# Editing a nanobody against ATP synthase subunit delta

The surface this nanobody covers on ATP synthase subunit delta, from the FCB group of bacteria, is mostly helical. Leucines and a valine form a nonpolar patch, bordered by charged side chains and a loop carrying asparagines. Every structure and outcome here is a computational prediction, and none comes from an assay.

Target sequence: MNINKIGVRYAKALIALSVEKNIEDKVITDIRLINGLMHEEHRMEDFFKNPTVKMSDKIKFFQSVFQNNIDELTMKFLVMVINKGRELFLKDIFRNTIDFYRELKKIKEVTLITTNDIDSEIKENIINLMKNYFSKNYTIDIHHKVDEEQIGGFLLEVDNKQLDMTVKYQIETIKRDLINTTFQVKL

Starting nanobody: EVQLQASGGGLVQPGGSLRLSCAASGITISNFIMSWYRQAPGKQREVVATIFRRGTTIYQDSVEGRFTISRDMAKNTVYLQMNSLKPEDTAVYFCNAFNPRYPSYNYWGQGTQVTVSS

Structure prediction before any mutation:
């Protein structure tokens, strides 16, 4: 992918910010809605291409149509693209955003933090738990760190986020089987 | 007066199915882009499925292959067939109708609760 393309640059910025705020799934559904509308309504492309249409009118259009239907971040991004005079690249920006989102979701990073080294059997059990949880098209990328000050002796994070309650239950089962090890699930 | 009346929610076990209905009055749904949204407690409302005026459909990634949006023009009703339900599908589901040519024509139903309990 060409780094210097406007569509790539804007898509990377949107994905990075949405991941930082933990709303990338919401933002991508917004992008699919807006992109779908632009595809179905050919007059929208003509509206944005028309040099007599003011920038403020293009912004008002998106606000009027989508303000109550999309996330605030998604709206701010659209407004920013228009303010930079880049609205003609919106379809390319959306395509690249969807592509980056798909790539992001194929790889799950798992961080295991323990107070001491763990034997290979325990590590393998955690890997198998993650593979079962994320099965299908995902690659599990596991990083083990030892932190002697780790309270509870055991912490598991996925994509720098806490796991959902289903995985927490399975972790509690492994915790029980470990015997003598104290650990916590980070919340 | 425009009304979007959503129904068909309820309590269901994981793996179960529900069919939501959105009966519209005061508008003709073929003139609108129809969507289902959902909002879980403490979370933002998000679009789940959309059917465009020409019949093209789009879905949130987490529901694609499990949910199907459809419409019956004779009954002026939009449906969401929800299969293989998961606890994370628990939310209030809202029907939305909007017309991109006339942005003031953006209407919301009151919602119907879907609860998927383990």

Residues are numbered sequentially along each chain, not by an antibody scheme. At the start, the binder's CDR2 loop lies along target R32 to E41, CDR3 reaches target L37, S64, V65 and N69, and the framework meets target K26, T29 and N69. Each design is made from the current lead, the best sequence so far, and is compared with it.

Design 1. F52→L edits a CDR2 phenylalanine that rests against target G36, L37 and E40. In this variant, the predicted bond with the target is far weaker than in the current lead, so the edit is dropped. No reliable bound arrangement emerges. Losing the broad ring may be costly in this sequence context, but there are no contacts to confirm that.

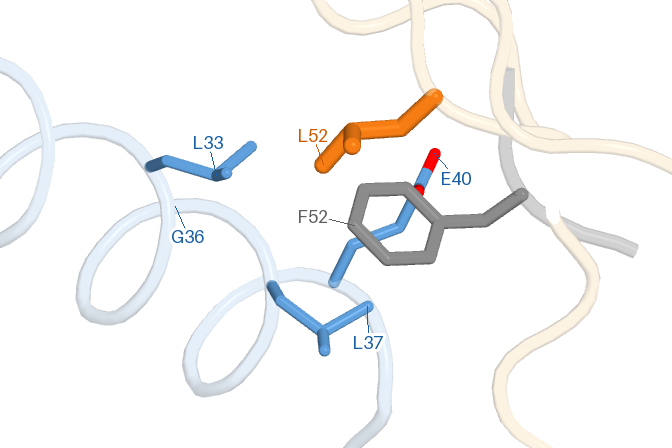
F52→L, with the old side chain in gray, the new one in orange, and target L33, G36, L37 and E40 in blue. These views use one predicted model apiece and draw its polar contacts as dashes; the text goes by what most predictions agree on, which may be fewer bonds.

Design 2. T50→Q changes a CDR2 threonine that leans on target L33. When it is applied, binding is expected to weaken, and the current lead stands. The variant cannot be placed with confidence; glutamine may be too long for the space beside that leucine.

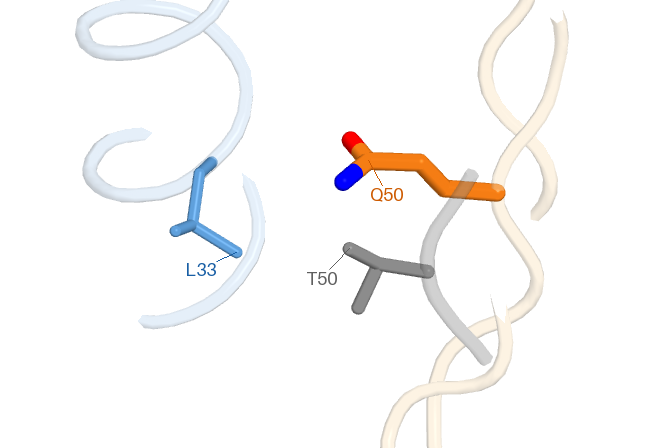
T50→Q beside target L33.

Design 3. N96→E replaces a CDR3 asparagine that hydrogen-bonds to target N69. If you make this edit, predicted binding falls steeply, so asparagine stays. The modelled complex is uncertain. A longer, charged side chain plausibly disrupts the hydrogen bonds around target N69, which also involve binder Y37 and N106.

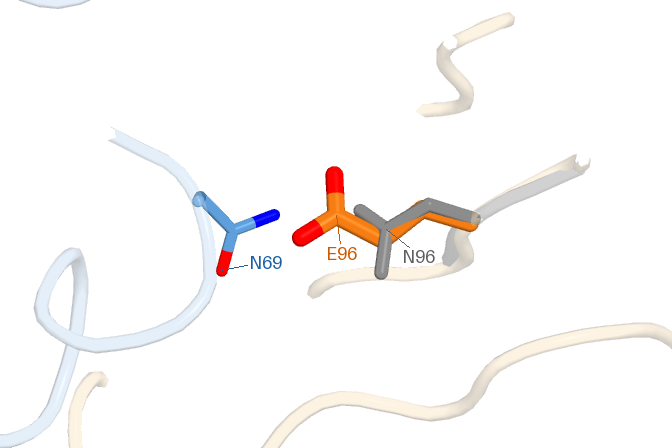
N96→E near target N69, with the variant laid onto the earlier design's pose.

Design 4. F52→R + P103→F changes both the ring over target G36, L37 and E40 and a CDR3 proline against target S64 and V65. In this variant, the computed bond is far weaker, and neither edit is kept. There is no dependable pose to inspect, and this pair alone cannot show which edit is responsible.

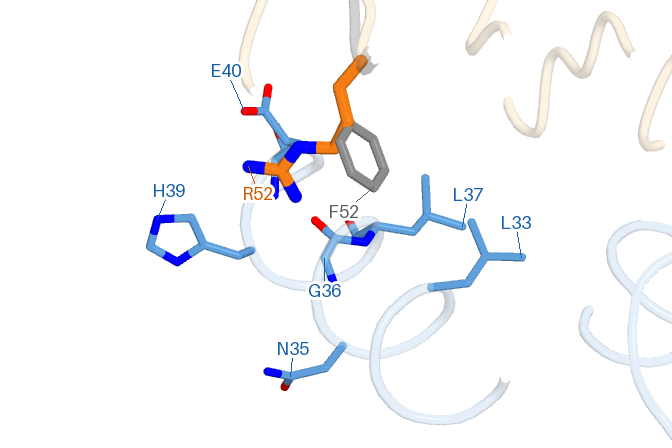
F52→R laid onto the earlier design's pose, near target L33, G36, L37 and E40.

Design 5. I33→V shortens a CDR1 residue that only grazes target L37. When it is applied, binding is predicted to strengthen, and this design becomes the current lead. Valine still only grazes that leucine, but binder F98 now settles against it. Removing a carbon may give the neighboring ring room to approach.

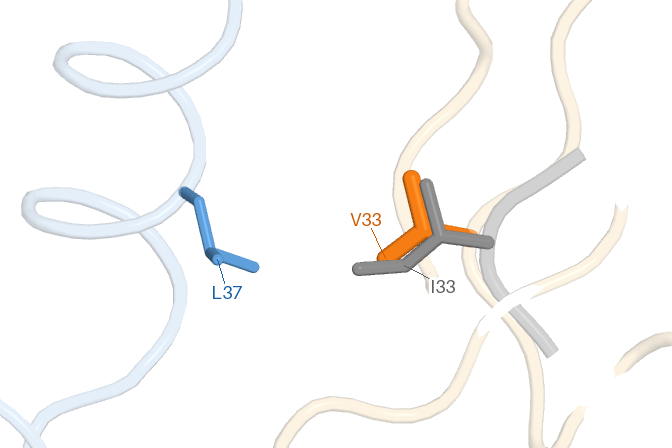
I33→V beside target L37.

Design 6. F52→R, now alone, replaces a ring that covers target L33, G36, L37 and E40 in the current lead. If you make this edit, modelled binding drops sharply, so it is discarded. No trustworthy pose results. Although arginine could in principle pair with target E40, its charge probably suits the mostly nonpolar patch poorly.

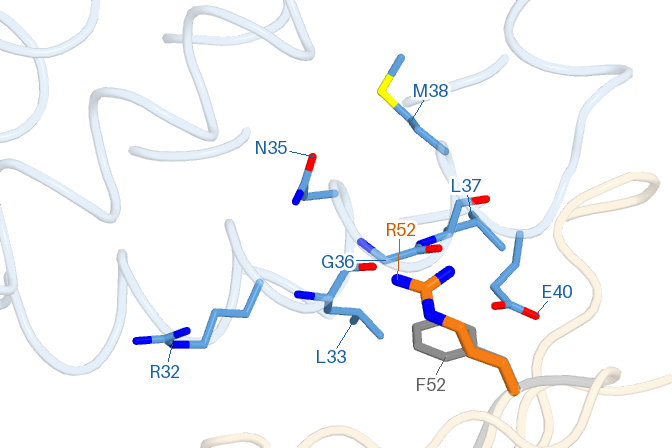
F52→R laid onto the earlier design's pose, with nearby target residues including R32, L33, G36, L37 and E40.

Design 7. F98→Y adds a hydroxyl to the CDR3 ring that sits against target L37 and V65. In this variant, the predicted bond is weaker, and phenylalanine stays. Tyrosine keeps the contact with target V65 but loses the one with L37, perhaps because the ring shifts to keep its hydroxyl out of nonpolar surroundings.

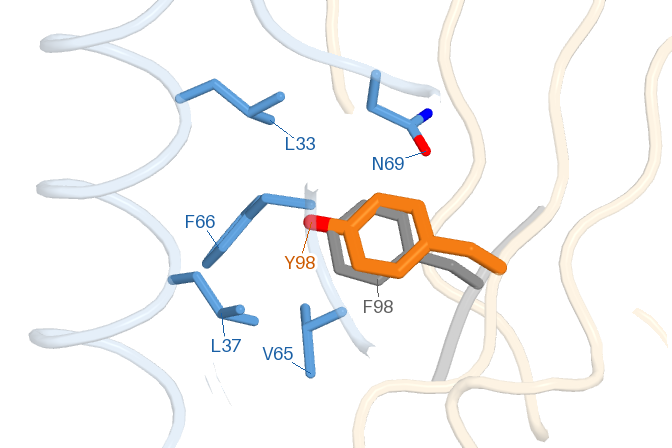
F98→Y among target L33, L37, V65, F66 and N69.

Design 8. P100→I replaces a CDR3 proline touching target L37 and E41. When it is applied, computed binding remains about the same, and the current lead is retained. Isoleucine keeps both contacts and also reaches target M44, F61 and V65, while binder R101 stops resting on target R43. Gains and losses may cancel: touching more residues does not guarantee an improvement.

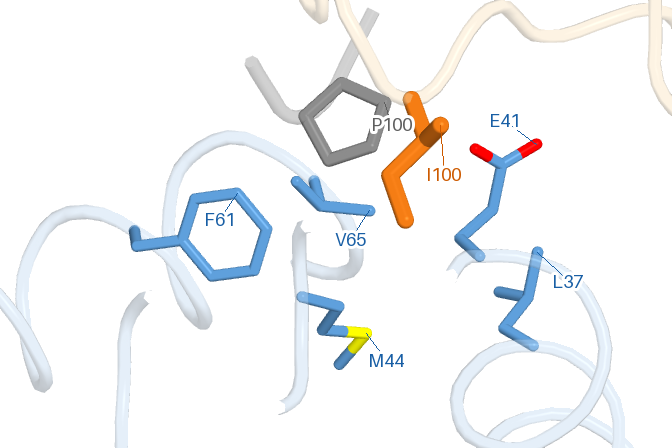
P100→I with target L37, E41, M44, F61 and V65.

Design 9. T50→A trims the threonine that leans on target L33. If you make this edit, predicted binding goes up, and it joins I33→V in the current lead. Alanine only brushes the leucine, while binder T56 gains a backbone hydrogen bond to target E40. Taken with the glutamine result, this suggests that a small residue here lets CDR2 seat better on the helix.

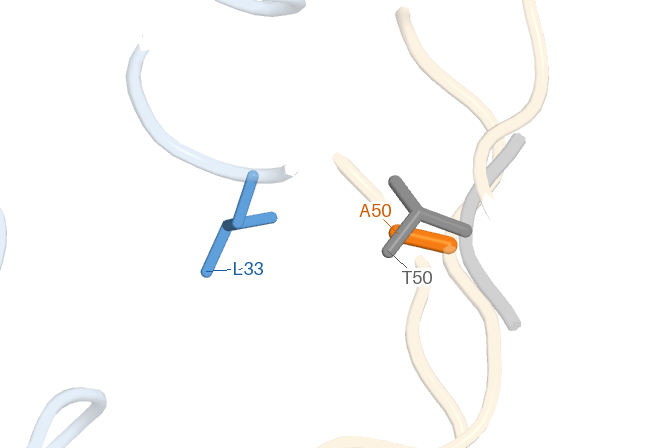
T50→A beside target L33.

Design 10. V33→M + P100→A enlarges the valine that skims target L37 and shrinks the proline against target L37 and E41. In this variant, the modelled bond is weaker, so both edits are dropped. Methionine presses on target L33 and L37, alanine makes only glancing contacts, and binder T56 loses its hydrogen bonds and packing with target E40. That loss may explain the result, though either edit could cause it.

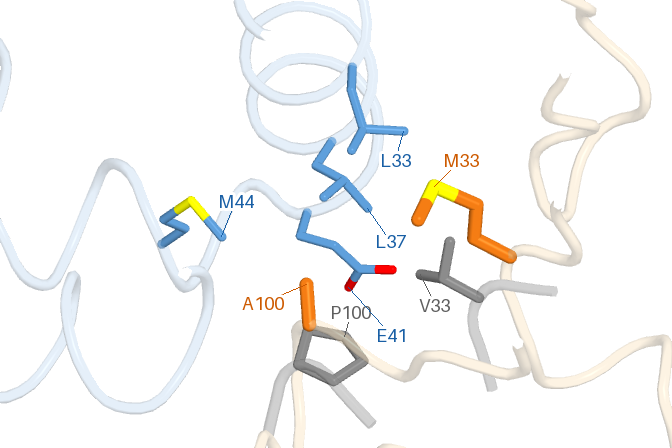
V33→M + P100→A with target L33, L37, E41 and M44.

Design 11. F52→L + P100→I replaces the ring over target L33, G36, L37 and E40, along with the proline against target L37 and E41. When the pair is applied, binding is expected to strengthen, and both edits enter the current lead. Leucine keeps the ring's contacts except target L33, and isoleucine adds target V65. Binder F98 gains target F66 and N69, while binder T56 and Q60 lose their packing on target E40 and T29, respectively. Singly, in earlier leads, F52→L was far worse and P100→I about neutral. They may complement each other, or the smaller residues now at binder positions 33 and 50 may accommodate them; neither edit can take the credit alone.

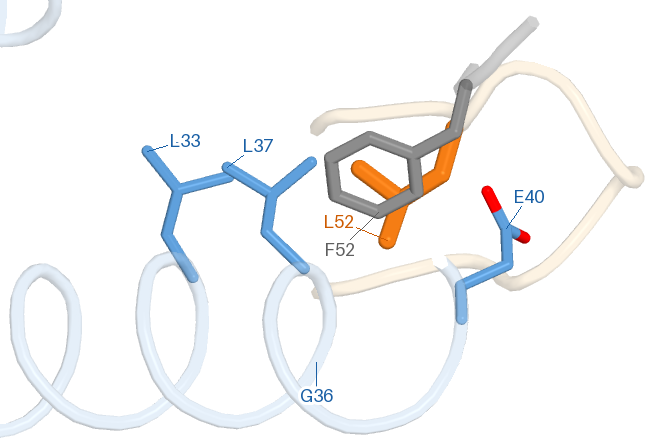
F52→L against target L33, G36, L37 and E40.

Design 12. I58→Q changes a CDR2 isoleucine lying across target R32 and L33. If you make this edit, computed binding goes down a long way, so isoleucine stays. Glutamine retains target R32 but loses L33, suggesting that a polar amide is a poor substitute for nonpolar cover over that leucine.

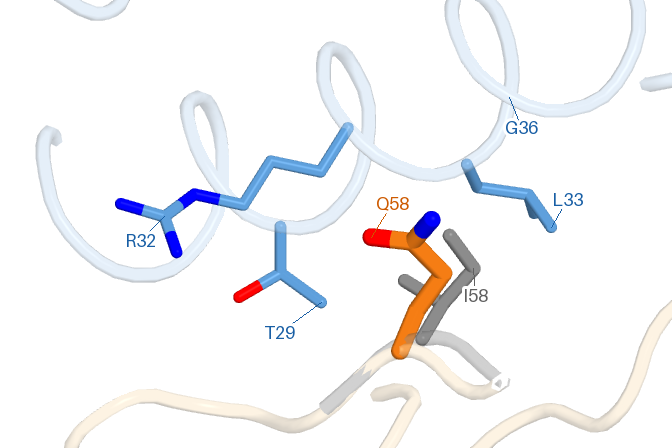
I58→Q near target T29, R32, L33 and G36.

Design 13. Y59→E + N106→L alters a CDR2 tyrosine in light contact with target T29 and R32, and a CDR3 asparagine hydrogen-bonded to target N69. In this variant, the predicted bond is far weaker, and the pair is discarded. Glutamate finds no steady partner, and leucine only skims target N68 and N69. Binder N96 also loses its hydrogen bond to target N69, and binder F98 leaves target L37. Damage to the hydrogen-bond network is a likely cause, but the new charge may contribute.

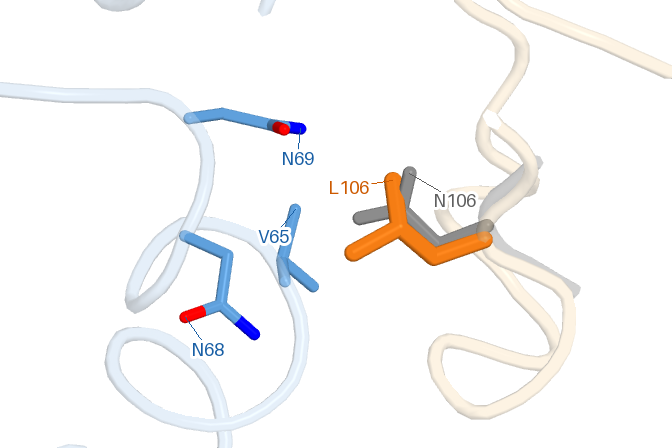
N106→L near target V65, N68 and N69.

Design 14. L52→S + I100→L edits the leucine on target G36, L37 and E40 and the isoleucine on target L37, E41 and V65. When these are applied, binding is predicted to weaken, and the current lead stands. Serine trades packing for a hydrogen bond to target E40, and the new leucine reaches target M44 in place of V65. Binder V33 and I58 gain contacts along the helix, but binder R53 and T56 lose backbone hydrogen bonds to target E40. The losses seem to outweigh the gains, with each edit's share unresolved.

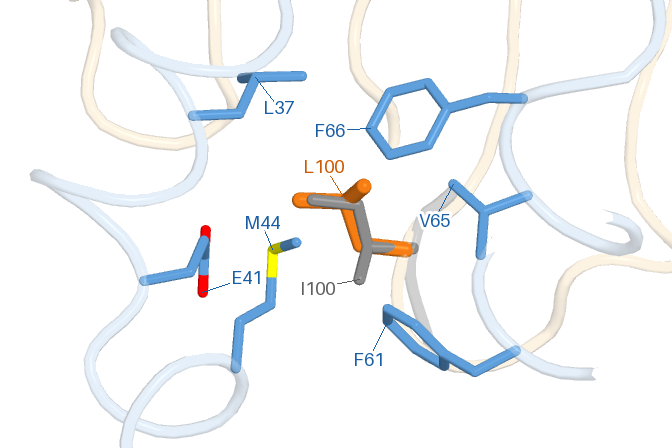
I100→L among target L37, E41, M44, F61, V65 and F66.

Design 15. I58→P + P103→F replaces the isoleucine on target R32 and L33 and the proline on target S64 and V65. If you make both edits, modelled binding falls sharply, so neither is kept. The new proline touches the same residues as isoleucine did, while phenylalanine meets target F61 instead of S64 and V65. Binder Q60 regains target T29, and binder F98 loses target N69. Backbone strain from proline or crowding by the ring could be responsible; the contacts do not settle it.

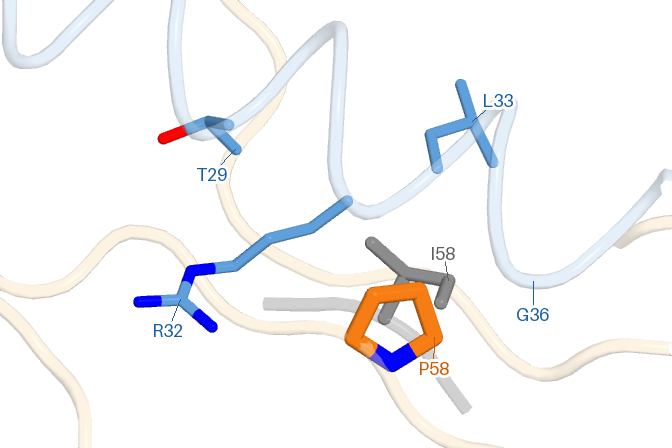
I58→P near target T29, R32, L33 and G36.

Design 16. N31→S edits a CDR1 asparagine with no lasting target contact. In this variant, the computed bond is about as strong as in the current lead, which stays in place. Serine makes no lasting contact either, which probably explains the lack of change.

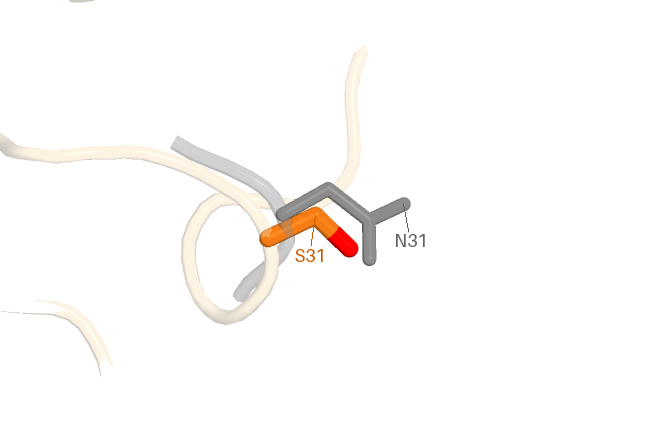
N31→S, with no target residue close enough to draw.

Design 17. Y105→L replaces a CDR3 tyrosine that has no consistent partner on the target. When it is applied, binding is expected to persist roughly unchanged, and the edit is not carried forward. Leucine is similarly unengaged, so this side chain appears to contribute little despite belonging to a binding loop.

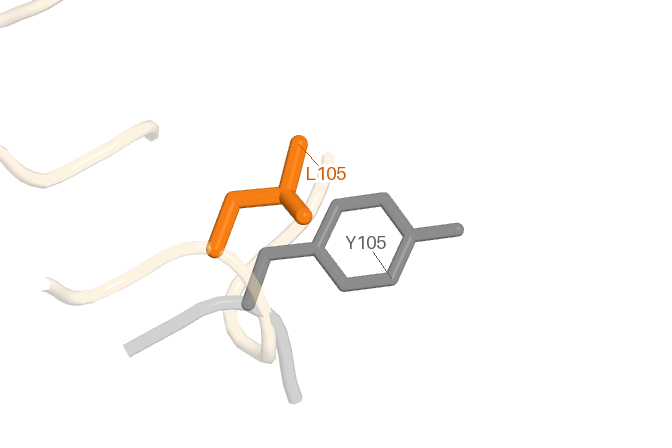
Y105→L, with no target residue near enough to show.

Design 18. R54→Q changes a CDR2 arginine that rests on target E40 and hydrogen-bonds to it through the binder's backbone. If you make this edit, predicted binding more or less stays put, and arginine is retained. Glutamine preserves both interactions and adds a hydrogen bond to the backbone of target E40. The positive charge therefore seems dispensable here.

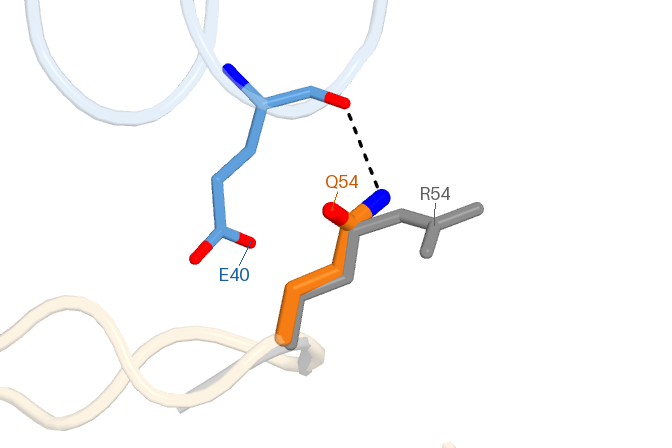
R54→Q beside target E40.

The best design overall is design 11, which carries I33→V + T50→A + F52→L + P100→I. It is predicted to bind far better than the starting nanobody, and its interface is modelled with confidence.

Final sequence: EVQLQASGGGLVQPGGSLRLSCAASGITISNFVMSWYRQAPGKQREVVAAILRRGTTIYQDSVEGRFTISRDMAKNTVYLQMNSLKPEDTAVYFCNAFNIRYPSYNYWGQGTQVTVSS

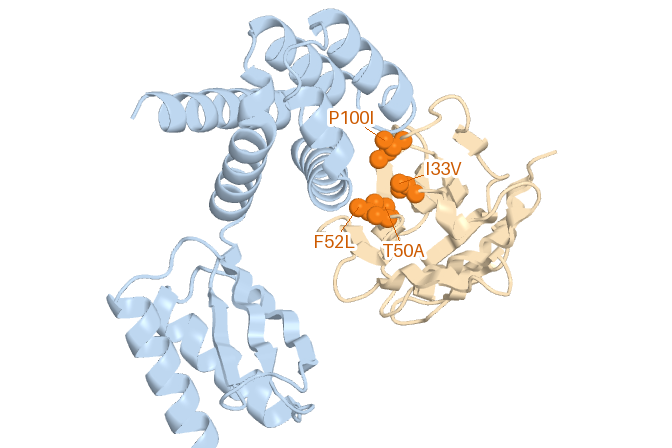
The whole final complex, with the target in pale blue, the binder in pale orange, and side chains that differ from the start as orange spheres.

The predictions favor a binder that covers target L33, L37 and V65 with well-fitted nonpolar side chains. On the binder, that means isoleucine at 58, phenylalanine at 98, and leucine at 52 together with isoleucine at 100, with P103 retained at the edge. Small residues nearby, valine at 33 and alanine at 50, appear to let their neighbors sit closer. Context matters, since leucine at 52 is favored only in the company of the other retained edits.

Around this core, the predictions favor preserving two polar anchors. Target E40 takes hydrogen bonds from the backbone of binder R53, R54 and T56 and from the T56 side chain, while target N69 is held by binder Y37, N96 and N106. Salt bridges from binder R53 to target E41 and from binder D61 to target R32 flank the site, though no edit tests them. Binder positions 31, 54 and 105 tolerate the replacements tried. The computed results argue against charge at binder positions 52 and 96, a long side chain at 50, added polarity at 58 or 98, and combinations that gain packing at the expense of hydrogen bonds to target E40.